The target was a DUF465 domain-containing protein from Rhodobacterales.

Target sequence: MCPTKWRFPMKDSPKVKAFSLEVRLTKLRLKHQTLKARIAREMKRPSPCSATLQLLKRQRLRLKDEIVSCANRLRALGRRNLASGPMLSRPTS

Starting antibody Fv, with VH and VL each numbered sequentially: VH: QVQLVQSGAEVKKPGASVKVSCKASGYNFTDGAIHWVRQAPGQGLEWVGWILVLSGDVFYAQKFRGRVTMTRDTSISTAYMELSRLRSDDTAVYYCARLGSGDDYYDNYNPPWGRGTLVTVSS VL: QAVLTQPPSVSGAPGQRVTISCTGSSSNIGAGDDVHWYQQLPGTAPKLLIYEDNIRASGVPDRFSGSKSGTSASLAITGLQAEDEADYYCQSADYRTASYVFGGGTQLTVL

In silico complex, binder last:
């Protein structure tokens, strides 16, 4: 089961959104690491199951895509916060 | 082997500042965050904040906002925590840790804690 | 006044089962956030014991297990051994304060 996307019911401030994204990024990285370890263990077996490897590798690629997406969202949110105080529409580099 | 090596113990007077260092080795330092957690004598663990090493973005517990600054120097794989306007109740062991942040080695997931830096604040 | 509440102490005889509770709120455990558990042996830094509610860290024996329900989490230790005598902390993210939060800690005594 994919992790449930959780959102606090109150209006999210930019700081709360950034915190939530970083927590989610950490969780995704842990799951990705766990899957890499499972793949490595299966490949070390005397008779690795190709169906299991295919499933695990597909799941790992999906997590990798989610990690990139989450990291990009965090970067975009950080650029909006650099102005301190009132929101600026233009990101800073 | 992944390690976090912290600077030595410090004795400070109230009103002073302290800067604790945490040198990482055995992994890509820009991968993930460094957390800072403190423990007063005989007390429990208290989260101070974290720094995302690649970007330098920081998040501080509300209790420490305005008094704590977290930085890093990626050229020497070192994170820093500076706490200012010290009070006697800031006396604690200060740990750096990788509380589940990114990791390069999957079969041995056991994210490290530093050994801690005792900061004593006394008149 | 820890955000996550743990009993200050628990005890058990060798071979017994003990549990350590961790009670949070709707802004942390109750929001579906992961619970992590740390073991701290006397005079040492904490080390990760259980992560993502119920996954054992590398090298942690099967007699340690974690669970979560509602706003609470639980660490169970079966087959209690003398070396299990330590302090145990739960940890979660808290979305109301945008911070990580620890339980107050539980001192486990092996009788």
């Amino acid at each position: 089961m994919c992790p449930t996307k959780w959102r606090f019911p109150m209006k999210d401030s930019p700081k709360v959104k950034a915190f939530s994204l970083e927590v989610r990024l950490t969780k995704l990285r842990l799951k990705h690491q766990t899957l890499k370890a499972r793949i490595a263990r299966e490949m070390k077996r005397p008779s690795p199951c190709s169906a299991t490897l295919q499933l695990l590798k597909r799941q790992r690629l999906r997590l990798k895509d989610e990690i990139v997406s989450c990291a990009n969202r965090l970067r975009a949110l950080g650029r909006r916060n650099l102005a301190s105080g009132p929101m600026l529409s233009r990101p800073t580099s | 082997q992944v390690q976090l090596v912290q600077s030595g113990a410090e004795v400070k007077k109230p009103g002073a500042s302290v800067k604790v260092s945490c040198k990482a080795s055995g992994y890509n330092f820009t991968d993930g965050a460094i957390h800072w957690v403190r423990q007063a004598p005989g007390q429990g663990l208290e989260w101070v904040g974290w720094i995302l090493v690649l970007s330098g973005d920081v998040f501080y517990a509300q209790k420490f906002r305005g008094r704590v600054t977290m930085t890093r120097d990626t050229s020497i794989s070192t994170a820093y925590m500076e706490l200012s306007r010290l009070r006697s109740d800031d006396t604690a062991v200060y740990y750096c840790a990788r509380l589940g942040s990114g990791d390069d080695y999957y079969d041995n997931y056991n994210p490290p804690w530093g050994r801690g830096t005792l900061v004593t604040v006394s008149s | 006044q820890a955000v996550l509440t743990q009993p200050p102490s628990v005890s058990g005889a060798p071979g017994q089962r003990v549990t350590i509770s961790c009670t949070g709120s709707s802004s942390n455990i109750g929001a579906g956030d992961d619970v992590h558990w740390y073991q701290q042996l006397p005079g040492t830094a904490p080390k990760l014991l259980i992560y993502e509610d119920n996954i054992r860290a590398s090298g942690v024996p099967d007699r340690f297990s974690g669970s979560k329900s509602g706003t609470s989490a639980s660490l169970a230790i079966t087959g209690l051994q003398a070396e299990d005598e330590a302090d145990y902390y739960c940890q979660s993210a808290d979305y109301r304060t945008a911070s990580y939060v620890f339980g107050g800690g539980t001192q486990l005594t092996v009788l």

All structures and outcomes here were computed, so they are predictions rather than measurements.

VH W50F plus VH F59H vs. the starting design: the advantage in predicted binding went to the start. Both CDR-H2 positions stayed aromatic, but one ring became smaller and the other more polar. Neither design had a reliable placement on the target, so I couldn't trace the loss to a contact.

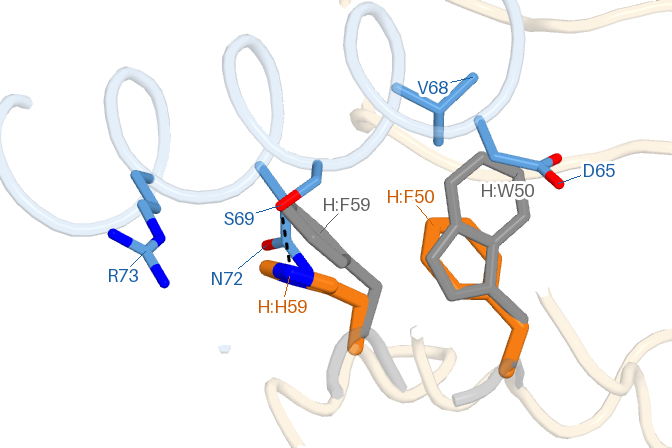
VH W50F and F59H with target D65, V68, S69, N72 and R73, the old binder overlaid on the new pose (old side chains gray, new ones orange, target residues blue). In every panel, a dashed line is a polar contact in that particular model; some don't hold up in repeat predictions, and the text doesn't count them.

With VH D31E and VH D107E, predicted affinity stayed about where it was. These mutations lengthened an acidic side chain in CDR-H1 and another in CDR-H3 without changing the charge. The binding mode remained uncertain, and the starting design was kept.

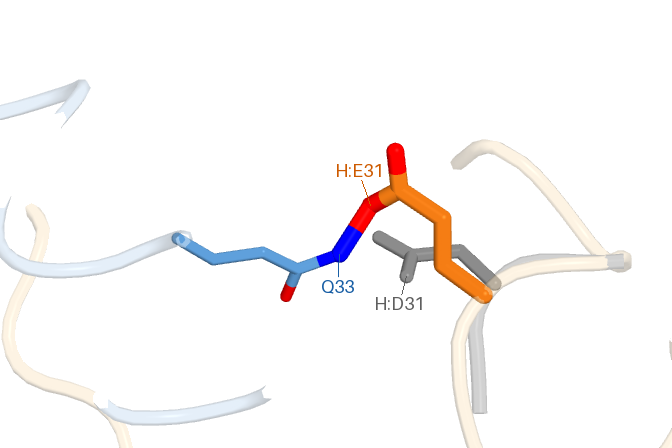
VH D31E with target Q33, the old binder overlaid on the new pose.

I'd call VL S27F with VL Y95M a predicted loser against the start. CDR-L1 gained a bulky hydrophobic ring, while CDR-L3 traded a ring and its hydroxyl for a flexible side chain. There were no dependable contacts to explain the result, and both mutations were dropped.

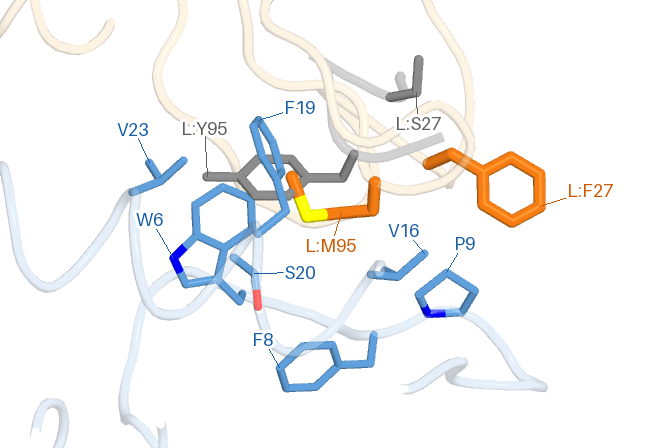
VL S27F and Y95M with target W6, F8, P9, V16, F19, S20 and V23.

Where VH F59V and VL D94L were made, modelled affinity slipped below that of the start. The first removed an aromatic ring from CDR-H2, and the second replaced a CDR-L3 charge with a hydrophobic group. This mutant also failed to settle into a convincing pose, leaving the cause open.

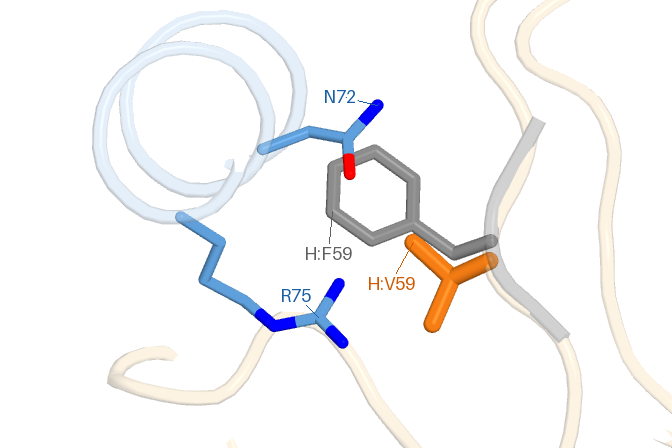
VH F59V with target N72 and R75, the old binder overlaid on the new pose.

For VH W50Y with VL Y100V, the predicted effect on binding was unfavorable. Both mutations reduced aromatic surface, in CDR-H2 and CDR-L3 respectively. That could have cost packing, but without a trustworthy complex it was only a guess. The start remained the best design so far.

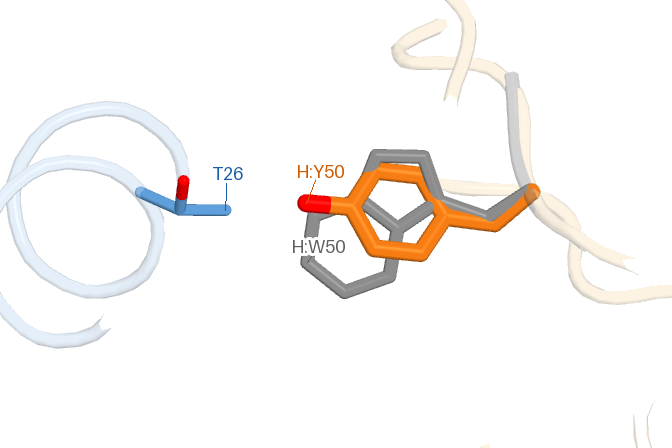
VH W50Y with target T26, the old binder overlaid on the new pose.

In terms of predicted binding, VH Y106S with VL A93W was a step backward from the start. CDR-H3 lost a large side chain and CDR-L3 gained an even larger one. The geometry was too uncertain to say which mattered, and neither was carried forward.

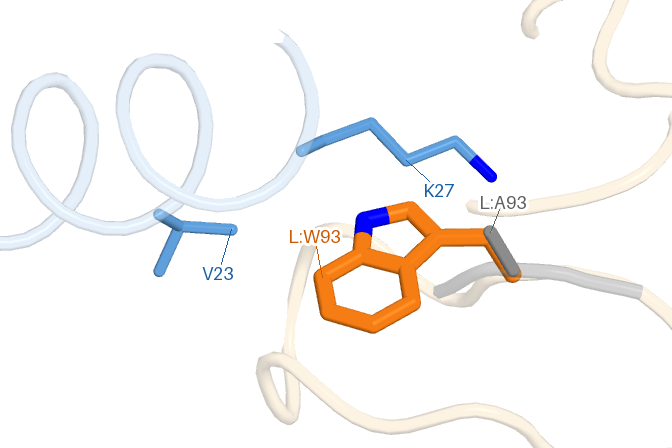
VL A93W with target V23 and K27, the old binder overlaid on the new pose.

VH D31E plus VH D57R vs. the starting design: a large predicted advantage to the mutant, which became the best design so far. The Fv now had a well-defined pose. In CDR-H1, VH E31 formed a salt bridge with target K36. In CDR-H2, VH R57 lay against target E22 and formed a salt bridge with it, although it also came near the positive charge of target R90.

My reading was that the charge reversal suited this site, since an aspartate would tend to repel target E22 where an arginine could pair with it. VH D31E had already appeared in a neutral pair, which also pointed toward VH D57R, but neither was tested alone.

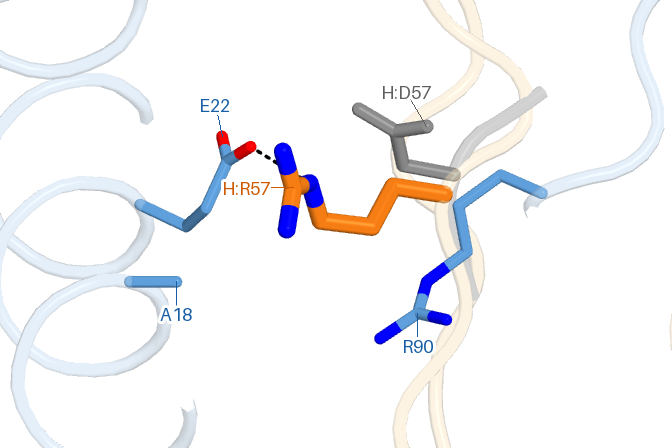
VH D57R with target A18, E22 and R90, the old binder overlaid on the new pose.

With VH S55V and VL Y95W added to that design, predicted affinity fell sharply. VH S55 in CDR-H2 had only grazed target E22 and P91, whereas VL Y95 had rested against target F8, F19 and S20. The mutant could no longer be placed reliably. Tryptophan may have been too bulky for the tyrosine's site, though the valine could have contributed too. Both were discarded.

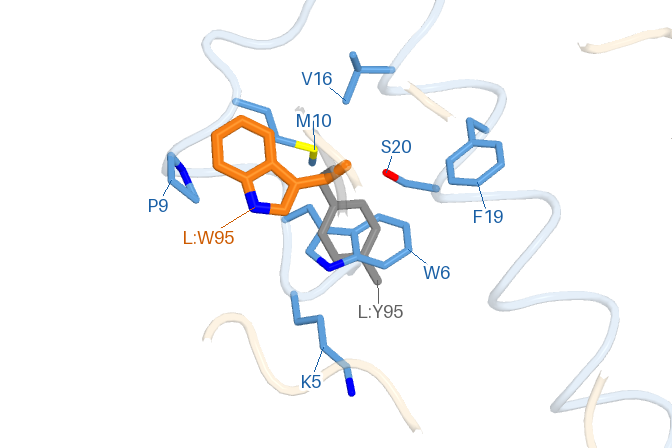
VL Y95W with target K5, W6, P9, M10, V16, F19 and S20.

I'd call VL D34S with VL A98P a heavy loser for predicted binding against the best design so far. VL D34 in CDR-L1 had formed salt bridges with target K5 and K27, while serine just brushed K27. In CDR-L3, VL A98 had contacted target K15 and F19, and proline contacted V16 and F19 instead.

The pose moved, bringing VH R65, VH D103 and VL E52 against target K15, R29 and L30, respectively. However, VH E31 lost its salt bridge, and VH W50 came away from target V23 and T26. Removing an acid from beside two lysines was a plausible cause, as was constraining the loop with proline.

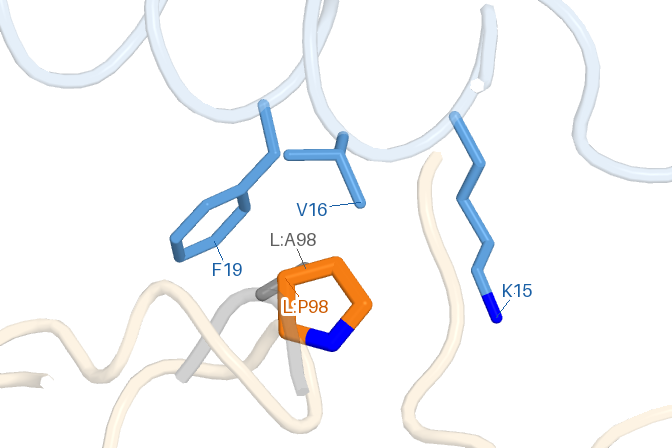
VL A98P with target K15, V16 and F19.

Where VH G56Q and VL A98V were made, computed affinity was essentially preserved. VH position 56, in CDR-H2, made no lasting target contact as either residue. VL V98 met the same target K15 and F19 as alanine had, and VL A93 picked up target V23. There seemed to be room for a slightly larger side chain at VL 98, but the pair brought no clear benefit and was not kept.

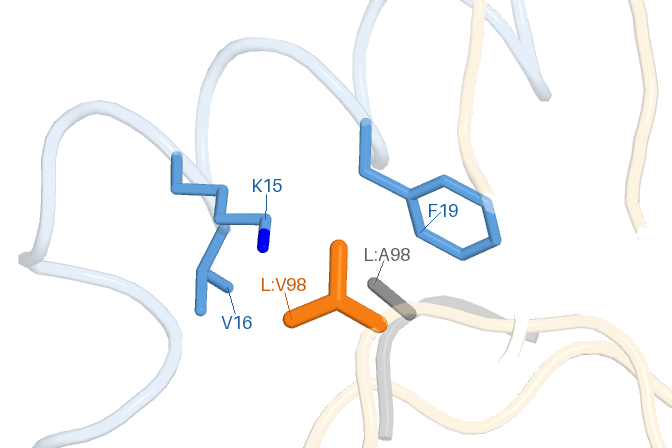
VL A98V with target K15, V16 and F19.

For VH Y106H with VL I55K, the binding prediction was favorable, and this mutant became the best design so far. The mutated residues' own contacts didn't explain it. VH Y106 had leaned on target A37 and R38, while histidine held no consistent contact. In CDR-L2, VL I55 had no regular partner, and lysine put a positive charge near target K31.

The gains appeared elsewhere in CDR-H3. VH D104 formed a salt bridge with target K31, VH Y105 reached target L35, and VH D107 settled against target R41, although VH E31 lost its bridge to target K36. I suspected that the loop had found a better fit along the helix, but couldn't assign that to either mutation.

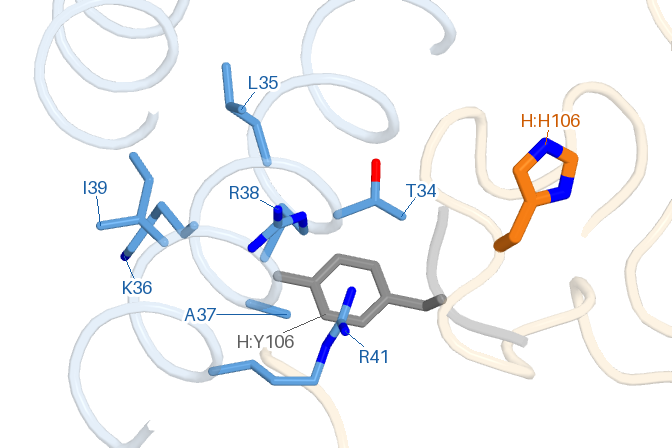
VH Y106H with target T34, L35, K36, A37, R38, I39 and R41.

In terms of modelled binding, VH D103E with VH Y105N was a step back from the best design so far. VH position 103 touched target T34 with either acid. VH Y105 had covered target T34, L35 and R38 and hydrogen-bonded to Q59, and asparagine maintained none of this.

As the Fv repositioned, it also lost the salt bridge from VH D104 to target K31, along with the packing of VH Y109 against target T34 and of VL E52 against target K27. A small amide probably couldn't replace the broad tyrosine ring, though the longer acid may have shared the blame.

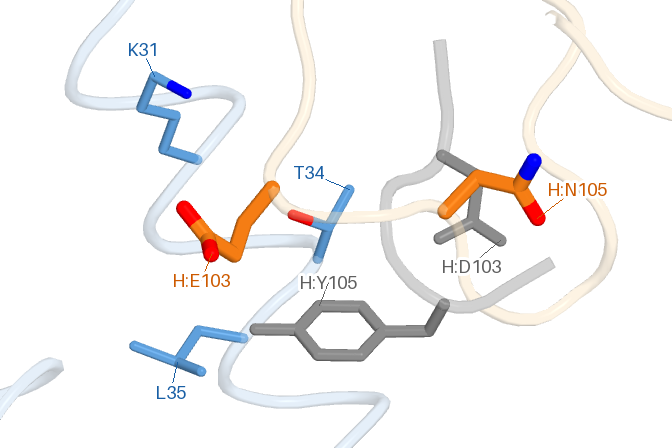
VH D103E and Y105N with target K31, T34 and L35, the old binder overlaid on the new pose.

VH D103H plus VL Y95N vs. the best design so far: the prediction favored the existing design. VH D103 had sat against target T34, but histidine only skimmed L30 and T34. VL Y95 had packed against target F19 and S20, while asparagine offered just a hydrogen bond to S20.

In the altered pose, VH E31 gained packing and a hydrogen bond with target Q33. Meanwhile, VH D104, Y105 and Y109 lost their respective interactions with target K31, L35 and L30. The new hydrogen bonds apparently did not make up for the lost aromatic packing and salt bridge.

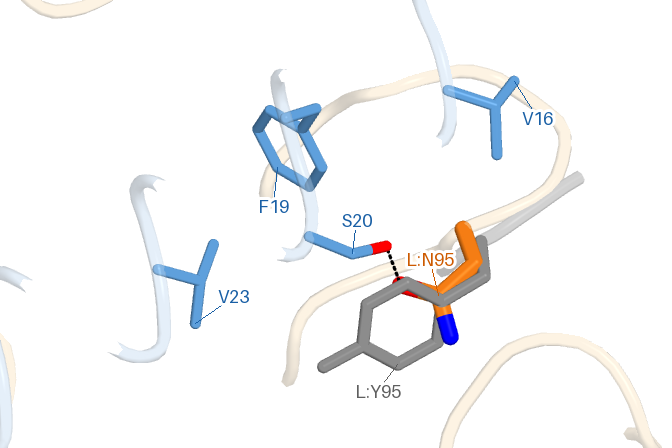
VL Y95N with target V16, F19, S20 and V23.

With VH F59M and VL A98I, expected affinity dropped far below that of the best design so far. VH F59 had lain across target K15, A18, F19 and E22, and methionine found no stable contact. VL I98 kept alanine's contacts with target K15 and F19 and added V16. The missing ring looked the likelier problem, since a rigid, flat side chain can span neighboring helical turns, but I couldn't exclude crowding by isoleucine.

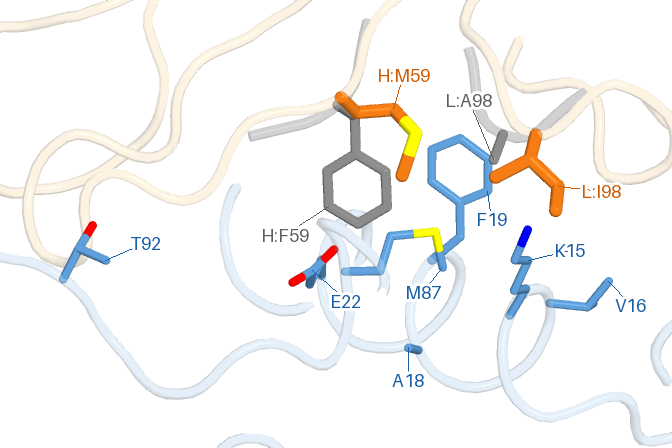
VH F59M and VL A98I with target K15, V16, A18, F19, E22, M87 and T92.

I'd call VH R57Y with VH Y105E a predicted loser by a wide margin. Tyrosine at VH 57 gave up arginine's packing and salt bridge with target E22, making only glancing contact with E22, R90 and P91. Glutamate at VH 105 held none of the old contacts with target T34, L35, R38 and Q59, even though R38 was a potential charge partner.

The binder shifted and VH V58 met target S89, while VH D104 lost its bridge to target K31, and VH D107 and Y109 lost packing against target R41 and T34, respectively. Both mutations removed interactions that looked useful, and neither was kept.

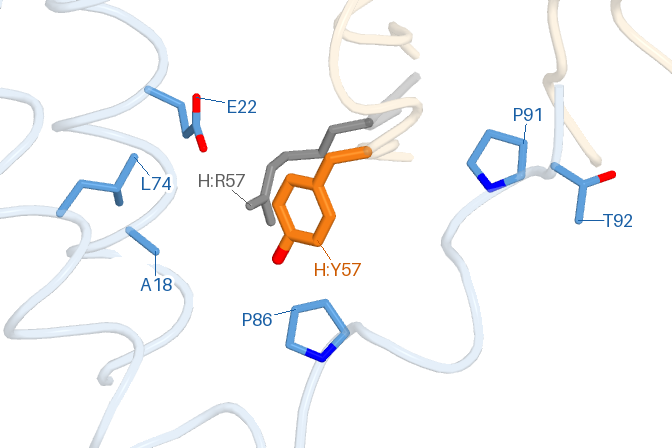
VH R57Y with target A18, E22, L74, P86, P91 and T92.

Where VH Y109R and VL D94T were made, predicted affinity slid steeply from the best design so far. VH Y109 in CDR-H3 had rested on target L30 and T34, while VL D94 had made only marginal contact with target F19. The mutant had no credible pose to inspect. Arginine may have been a poor substitute for a ring beside such a basic helix, or VL D94 may have helped shape its own loop.

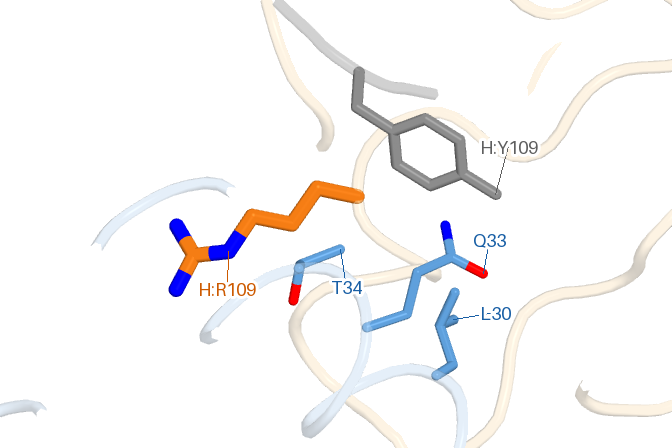
VH Y109R with target L30, Q33 and T34, the mutant overlaid on the earlier design's pose.

For VH L52Y with VH Y105N, the computed effect on binding was strongly unfavorable. In CDR-H2, VH L52 had contacted target E22, whereas tyrosine packed against and hydrogen-bonded to target R29. Asparagine at VH 105 retained target R38 but lost T34, L35 and Q59.

The pose changed, adding a hydrogen bond from VH E31 to target Q33 and a salt bridge from VL D33 to target K27. Against that, VH Y109 left target T34, and VL E52 lost both its packing with target K27 and its bridge to K31. This fitted a need for tyrosine at VH 105, although that position was never changed alone.

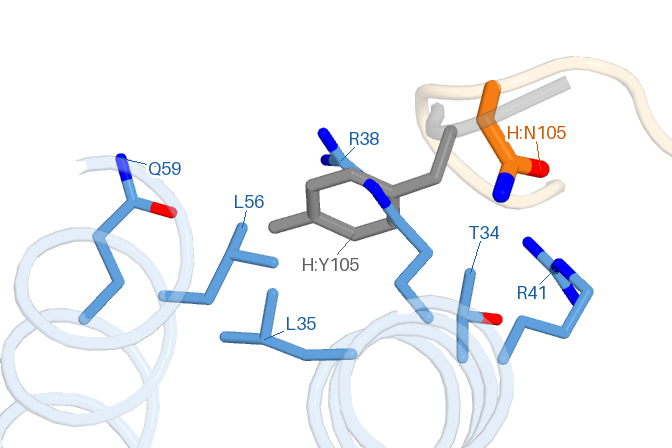
VH Y105N with target T34, L35, R38, R41, L56 and Q59.

In terms of predicted binding, VH G102R with VL R96I was a step backward from the best design so far. Direct contacts changed little. VH G102 in CDR-H3 had lightly touched target L30, and arginine did the same with L30 and T34. VL position 96 in CDR-L3 grazed target V16 either way.

The Fv moved, however. VL D34, Y95 and A98 gained packing with target K27, V23 and V16, respectively, while VH W50 left target T26, VH D103 left target T34, and VH D104 lost its bridge to target K31. Glycine's flexibility may have helped CDR-H3 fit, or the added positive charge may have been unwelcome there.

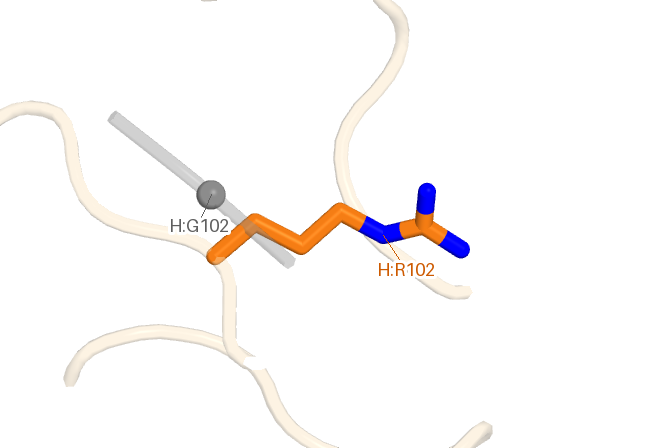
VH G102R, the old binder overlaid on the new pose, with no target residue near enough to draw.

The best design overall carried VH D31E, VH D57R, VH Y106H and VL I55K. It had a confidently modelled interface and was predicted to bind far better than the start.

Final sequence: VH: QVQLVQSGAEVKKPGASVKVSCKASGYNFTEGAIHWVRQAPGQGLEWVGWILVLSGRVFYAQKFRGRVTMTRDTSISTAYMELSRLRSDDTAVYYCARLGSGDDYHDNYNPPWGRGTLVTVSS VL: QAVLTQPPSVSGAPGQRVTISCTGSSSNIGAGDDVHWYQQLPGTAPKLLIYEDNKRASGVPDRFSGSKSGTSASLAITGLQAEDEADYYCQSADYRTASYVFGGGTQLTVL

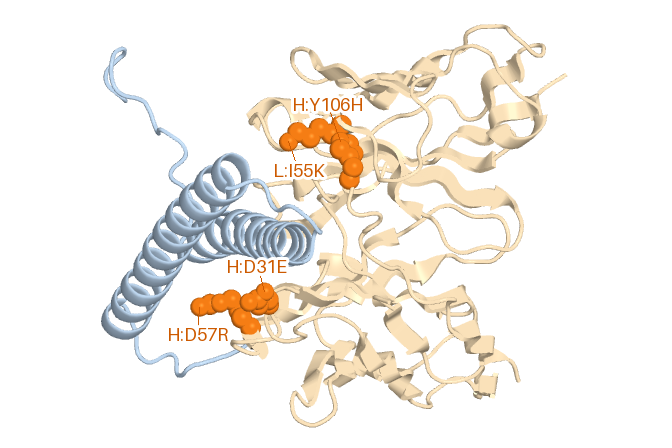
The whole final complex, with the target in pale blue, the binder in pale orange and side chains that differ from the start as orange spheres.

For this target, the predictions favored aromatic packing along a helical face, supported by matched charges. At one end, target F19 was surrounded by the rings of VH W50, VH F59, VL Y95 and VL Y100, with small side chains at VL A93 and A98. Next to that cluster, target E22 was best served by packing from VH L52 and a long, positive side chain at VH R57.

Farther along, the basic surface favored acids. VL D34 paired with target K27, VL E52 and VH D104 with target K31, and VH D107 with target R41. Tyrosines at VH 105 and 109 covered the patch formed by target L30, T34, L35 and R38, with VH D103 also against target T34 and VH R98 hydrogen-bonding to target Q33.

The predictions argued against shrinking or replacing those aromatics, removing the paired charges, adding bulk at VH 52 or VL 93, and putting arginine at VH 102 or 109. Because the mutations came in pairs, each of these warnings is an inference. Several losing mutants made new contacts too, but the predictions preferred a binder that kept both the cluster around target F19 and the CDR-H3 contacts from target K31 to R41.